Student: The target is LivF, the ATP-binding protein of a bacterial high-affinity branched-chain amino acid transporter. Its sequence is: MRLGISQVPEGRRVFPTLTVAENLMLGGYTRPPAEAAQSLDQVLRMFPRLQERGKQLAGTLSGGEQQMLAIGRSLMAKPKLLLLDEPSLGLAPIIVRDIFRSLRQIREQGMTVLLVEQNARMALKLADRGYVLETGRIALQGSARELLQSPEVQATYLGKESGAQVGAH

The starting design is a 72-residue minibinder: RAGYVEYDPETGEQRLIFDLNAPPDEPSEFAPRALYRRDEDGNPPVALEFLPNADNVDLRVEDGKLIVTLHQ

Where does it sit?

Tutor: Its third strand makes backbone hydrogen bonds with two target strands, around Leu115 and Tyr131, while the preceding binder loop passes the target's acidic Glu10, Asp85 and Glu86. All structures and outcomes here are computed, with no measurement behind them. Each round makes one change to the parent, the best design so far.

Student: Before I put A31S on the order sheet, does it hurt binding?

Tutor: Yes, predicted binding suffers. Binder Ala31, in a loop, only grazes target Gln7, and serine adds just a glancing contact with target Asp85. A few contacts form elsewhere, so the contacts don't explain the loss.

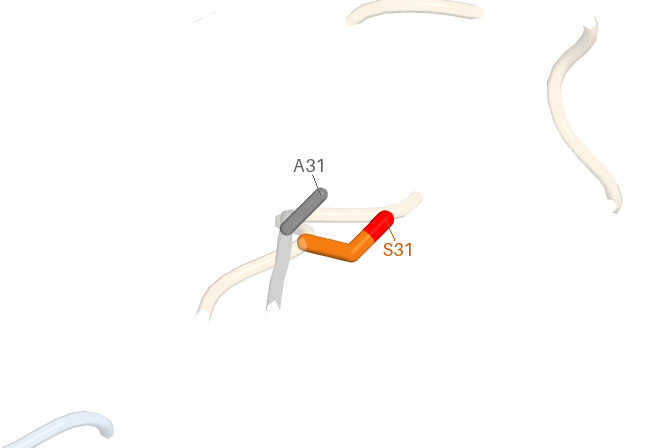
A31S, with the old side chain gray and the new one orange; target residues, blue in close-ups, are too distant to appear here. Dashes in these pictures mark polar contacts in a single prediction; the text counts only contacts that most of the models share.

Student: Relative to the parent, would L48I be expected to raise or lower binding?

Tutor: Neither, most likely. In the binder's third strand, Leu48 makes a backbone hydrogen bond with target Leu115 and sits in a hydrophobic pocket of Leu115, Ala123, Leu124 and Ala127. Isoleucine, equally large and nonpolar, keeps all of this. The parent stays.

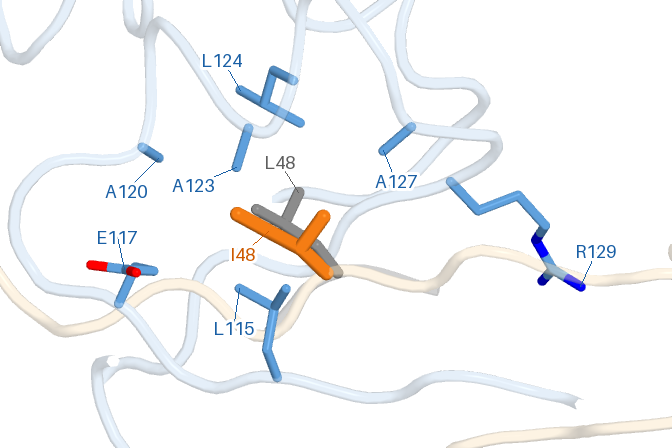
L48I among target Leu115, Ala123, Leu124 and Ala127.

Student: Predict the consequence of L59F for target engagement.

Tutor: Probably no change. Leu59, in the binder's fourth strand, rests against target Leu114 and Tyr131. Phenylalanine keeps Leu114 and exchanges Tyr131 for Thr112, apparently an even trade, so leucine stays.

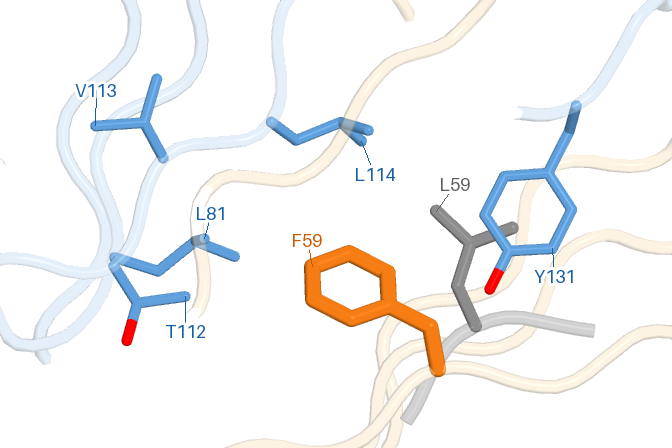
L59F beside target Thr112, Leu114 and Tyr131.

Student: Categorise R37Y: affinity-enhancing, affinity-reducing or affinity-neutral.

Tutor: Affinity-neutral, as modelled, and not adopted. Binder loop residue Arg37 forms salt bridges with target Glu10 and Glu86. Tyrosine gives them up, but keeps the backbone hydrogen bond to target Gln118 and now leans against that residue. Either this compensates or the salt bridges contribute little.

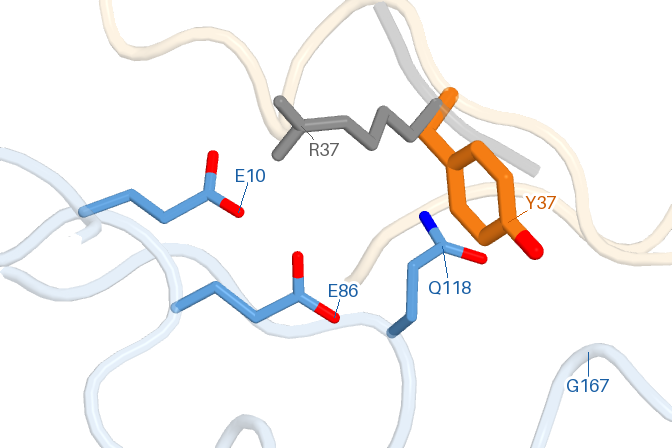
R37Y near target Glu10, Glu86 and Gln118.

Student: Does L48K impair binding to the target?

Tutor: Yes, binding is predicted to be impaired. Lysine keeps the backbone bond to target Leu115 and still reaches Ala123, Leu124 and Ala127, but loses leucine's packing against Leu115. The likely cost is placing a charge in a nonpolar pocket.

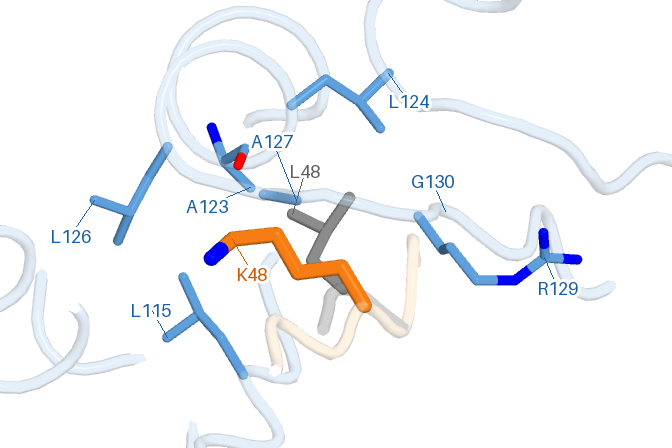
L48K with target Leu115, Ala123, Leu124 and Ala127.

Student: If I order L35W, does binding suffer?

Tutor: Yes, it is expected to. Binder loop residue Leu35 touches target Val116, and tryptophan extends to Leu114 and Leu133 as well. The bulky ring may fit awkwardly, though the contacts alone don't show why it does worse.

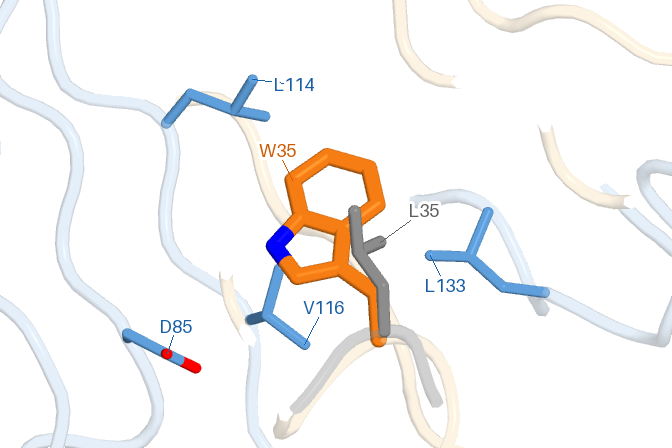
L35W beside target Leu114, Val116 and Leu133.

Student: Would A47G be expected to raise or lower binding?

Tutor: Lower it, most likely. Glycine preserves binder Ala47's backbone bond with target Tyr131 but removes the methyl group lying against target Leu133. It also makes the backbone more flexible, which may destabilise the third strand.

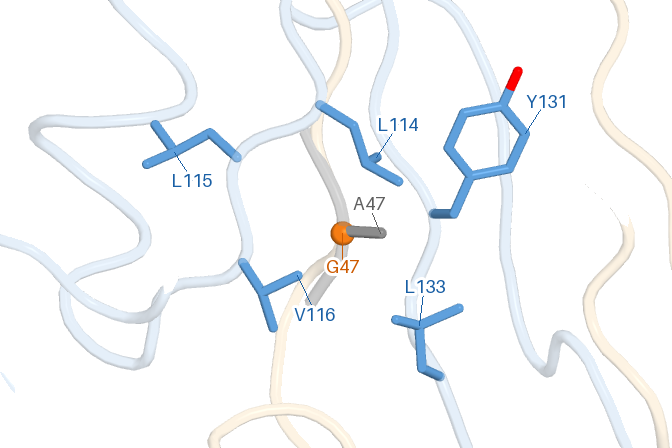
A47G near target Tyr131 and Leu133.

Student: What do you predict for engagement with V46Y?

Tutor: Probably weaker engagement. Val46, just before the binder's third strand, pairs its backbone with target Glu117 and touches Ala120 and Tyr157. Tyrosine keeps these and adds target Leu124, Val132 and Val153, while binder Leu59 loses target Leu114. Accommodating the ring may disturb the fit elsewhere.

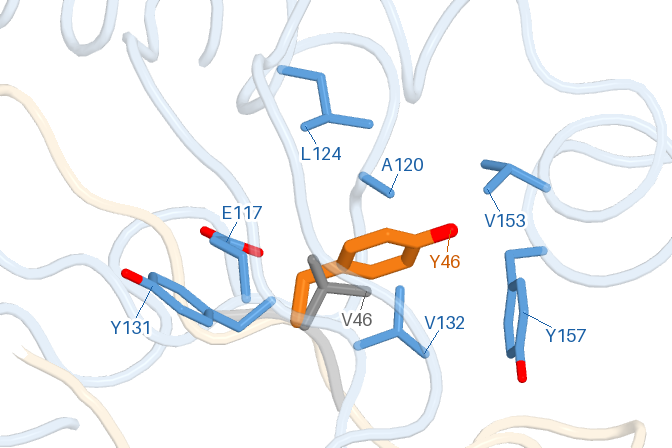
V46Y among target Ala120, Leu124, Val132, Val153 and Tyr157.

Student: Is V5P affinity-enhancing, affinity-reducing or affinity-neutral?

Tutor: Affinity-neutral, by prediction. Val5, in the binder's first strand, lies against target Leu3, which proline hardly reaches. That contact seems to matter little, and the parent keeps valine.

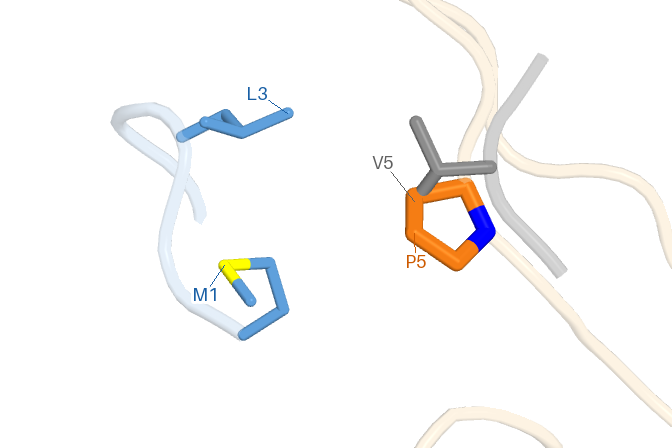
V5P beside target Met1 and Leu3.

Student: Does A34D impair binding?

Tutor: Yes, modelled binding is impaired. Binder loop residue Ala34 hydrogen-bonds through its backbone to target Asp85 and nestles against Glu86 and Val116. Aspartate keeps the bond, loses Val116 and brings a negative charge close to target Glu10, Asp85 and Glu86. Repulsion is the likely cause.

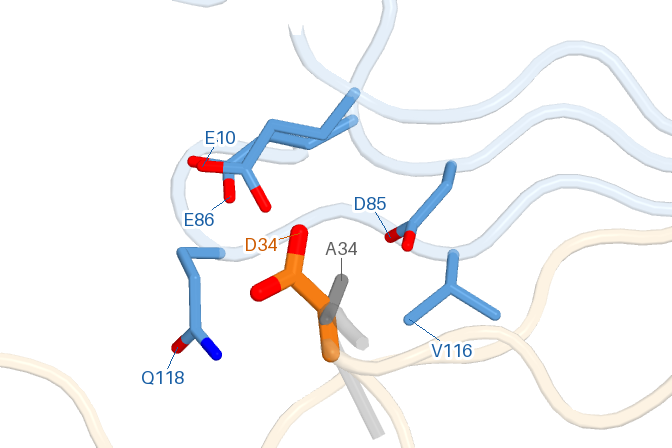
A34D near target Glu10, Asp85, Glu86 and Val116.

Student: Before L48P goes on the order sheet, does it hurt binding?

Tutor: Yes, predicted binding suffers badly. Proline has no amide hydrogen to donate and suits strands poorly. The backbone bond with target Leu115 disappears, as does packing against Leu115 and Ala127, leaving Ala123 and Leu124. Binder Glu49 and Phe50 lose contacts too, suggesting that the disruption spreads along the strand.

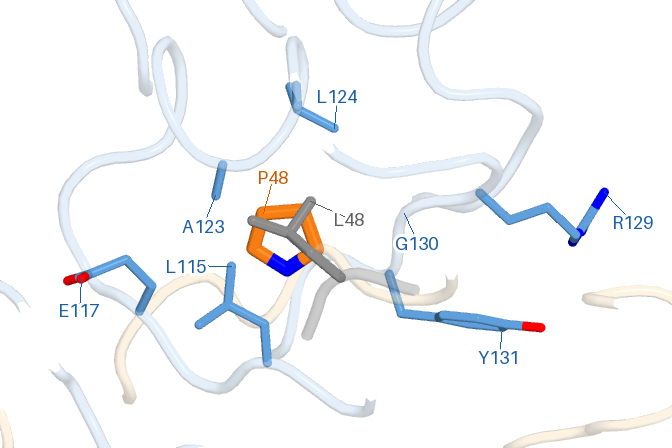
L48P with target Leu115, Ala123 and Leu124.

Student: Relative to the parent, would E49L raise or lower binding?

Tutor: It is expected to raise it. Binder Glu49, in the third strand, lies against target Arg129 and Tyr131 and hydrogen-bonds to the tyrosine. Leucine gives up that bond and the Arg129 packing, settling against target Leu114 and Tyr131 while keeping the backbone bonds with Asp128 and Arg129. A nonpolar side chain seems to suit this patch better. The E49L design replaces the starting design as parent.

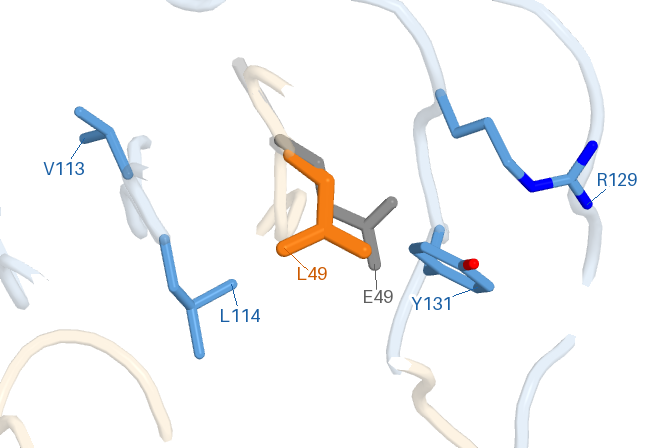
E49L beside target Leu114, Arg129 and Tyr131.

Student: Predict the consequence of P52V for target engagement.

Tutor: Probably stronger engagement, and it joins E49L in the parent. Pro52, ending the binder's third strand, touches target Arg107, Gly110, Met111 and Thr112. Valine contacts target Arg107, Val113, Leu126 and Ala127 and makes a backbone bond with Val113, plausibly helped by its amide hydrogen and its preference for strands.

The pose also shifts, sliding the strand along by two residues. Binder Val52 takes Phe50's former place, Phe50 enters the pocket Leu48 held, and Leu48 moves to Val46's old site. The gain may come from this whole rearrangement.

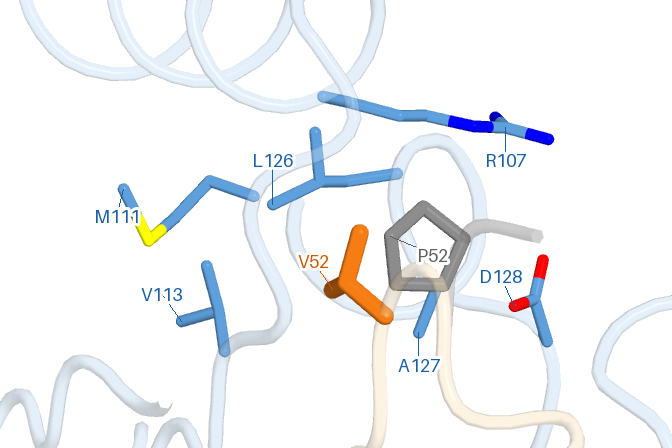
P52V, with the old binder laid onto the new pose, near target Arg107, Val113, Leu126 and Ala127.

Student: How would you categorise the effect of V46S on affinity?

Tutor: Neutral, as computed. In the shifted pose, binder Val46 contacts only target Glu134, and serine just brushes Leu133 and Glu134. There seems to be little packing left to lose. Valine stays.

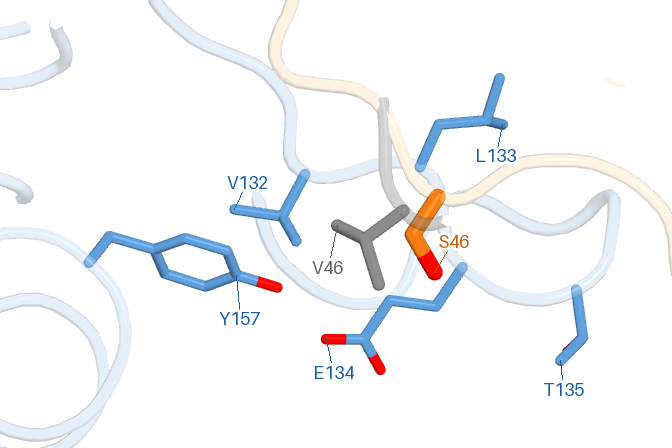
V46S near target Leu133 and Glu134.

Student: Does L48E impair binding to the target?

Tutor: No, predicted binding is left intact. Glutamate loses binder Leu48's contacts with target Val132 and Tyr157 but keeps the backbone bond with Glu117. This position has left the pocket it occupied when lysine did harm, which probably explains why a charge is now tolerated. The parent keeps leucine.

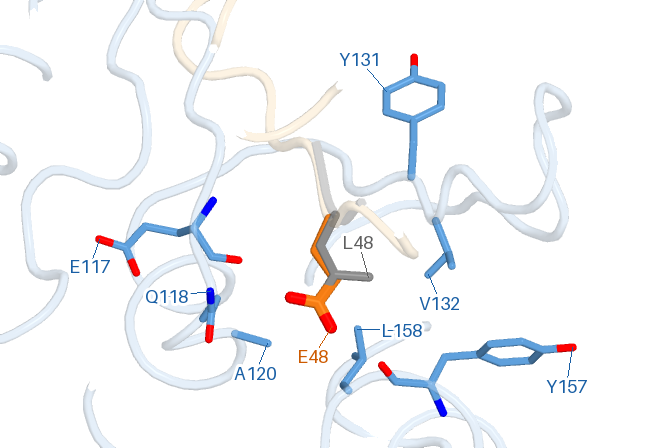
L48E beside target Glu117, Val132 and Tyr157.

Student: Before I order A34V, does it hurt binding?

Tutor: No, it's predicted to be essentially neutral. Binder Ala34 sits against target Glu86 and Val116, whereas valine, though larger, only skims them. The added bulk appears to buy nothing and isn't kept.

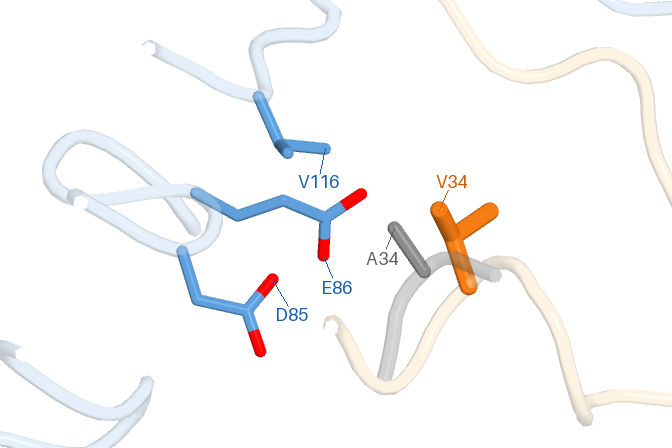
A34V near target Asp85, Glu86 and Val116.

Student: Would you expect A34S to raise or lower binding?

Tutor: Neither; it would likely leave binding unchanged. Serine keeps alanine's contact with target Glu86, loses Val116 and hydrogen-bonds to Asp85 through both backbone and side chain. Bonds lost elsewhere, to target Gln7 and Arg129, may offset that. Alanine stays, but tolerance of serine and valine suggests that charge is aspartate's problem, although that result comes from the earlier pose.

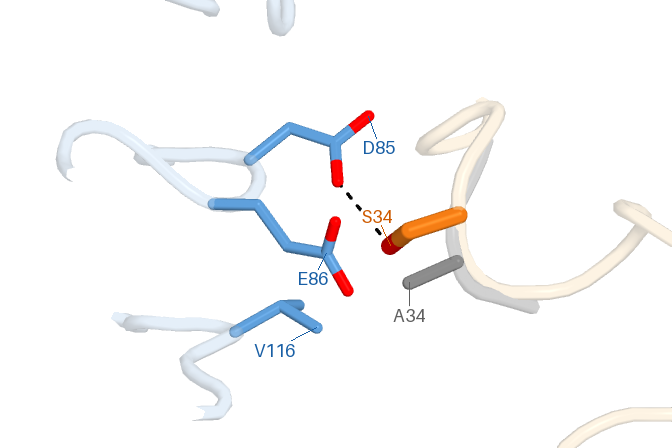
A34S beside target Asp85, Glu86 and Val116.

Student: What consequence do you predict for engagement with N53I?

Tutor: Probably no change. Asn53, in the loop after the binder's third strand, makes hydrogen bonds with target Arg107, Met111, Thr112 and Asp128. Isoleucine loses them and rests against Arg107 and Gly110. New contacts from binder Phe30 and Val52 may compensate. Asparagine stays.

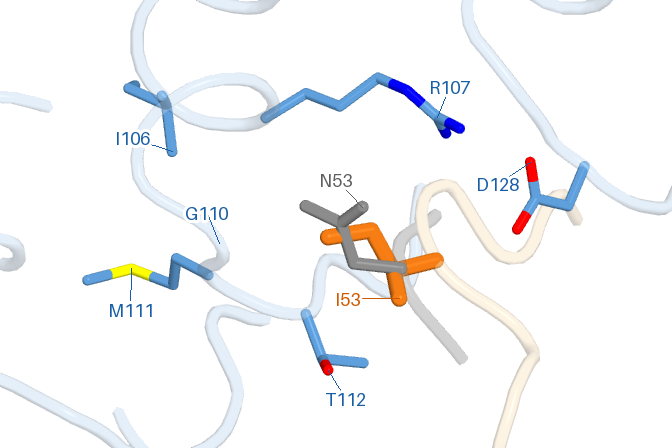
N53I among target Arg107, Gly110, Met111, Thr112 and Asp128.

Student: Which design is best overall?

Tutor: The one carrying E49L/P52V. It is predicted to be far better than the start, with a confidently modelled interface: RAGYVEYDPETGEQRLIFDLNAPPDEPSEFAPRALYRRDEDGNPPVALLFLVNADNVDLRVEDGKLIVTLHQ

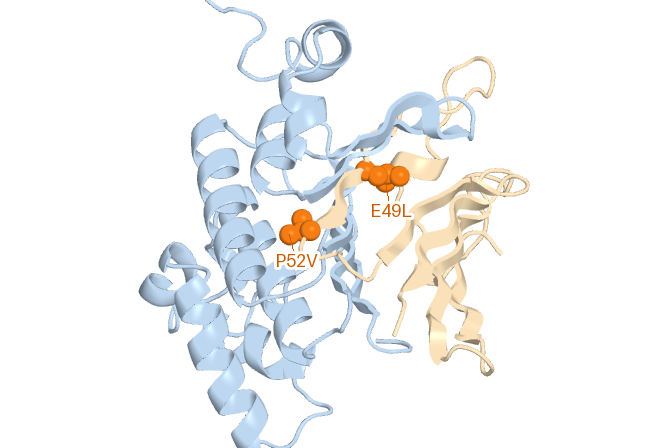
The whole final complex, with the target pale blue, the binder pale orange and the E49L/P52V side chains as orange spheres.

Student: So what does this target want from a binder?

Tutor: The predictions favor a strand, binder residues 47 to 52, whose backbone pairs with target Val113, Leu115 and Glu117 on one side and Asp128, Arg129, Tyr131 and Leu133 on the other. They favor a nonpolar side chain at binder position 49, finally lying against target Leu114, Val116 and Leu133, and a nonpolar strand former such as valine at 52. The target pocket of Leu115, Ala123, Leu124 and Ala127 seems to need a hydrophobic occupant, first binder Leu48 and finally Phe50. Binder position 34 does best small and uncharged, while 46, 48 and 53 each tolerate a quite different side chain in the final pose.

Results in the starting pose argue against proline or glycine in the pairing strand, lysine in the pocket, negative charge beside target Asp85 and Glu86, serine at binder position 31, and large aromatics at 35 and 46. Apply those lessons to the place a side chain occupies on the target, because when the strand slides, the same binder position faces different chemistry.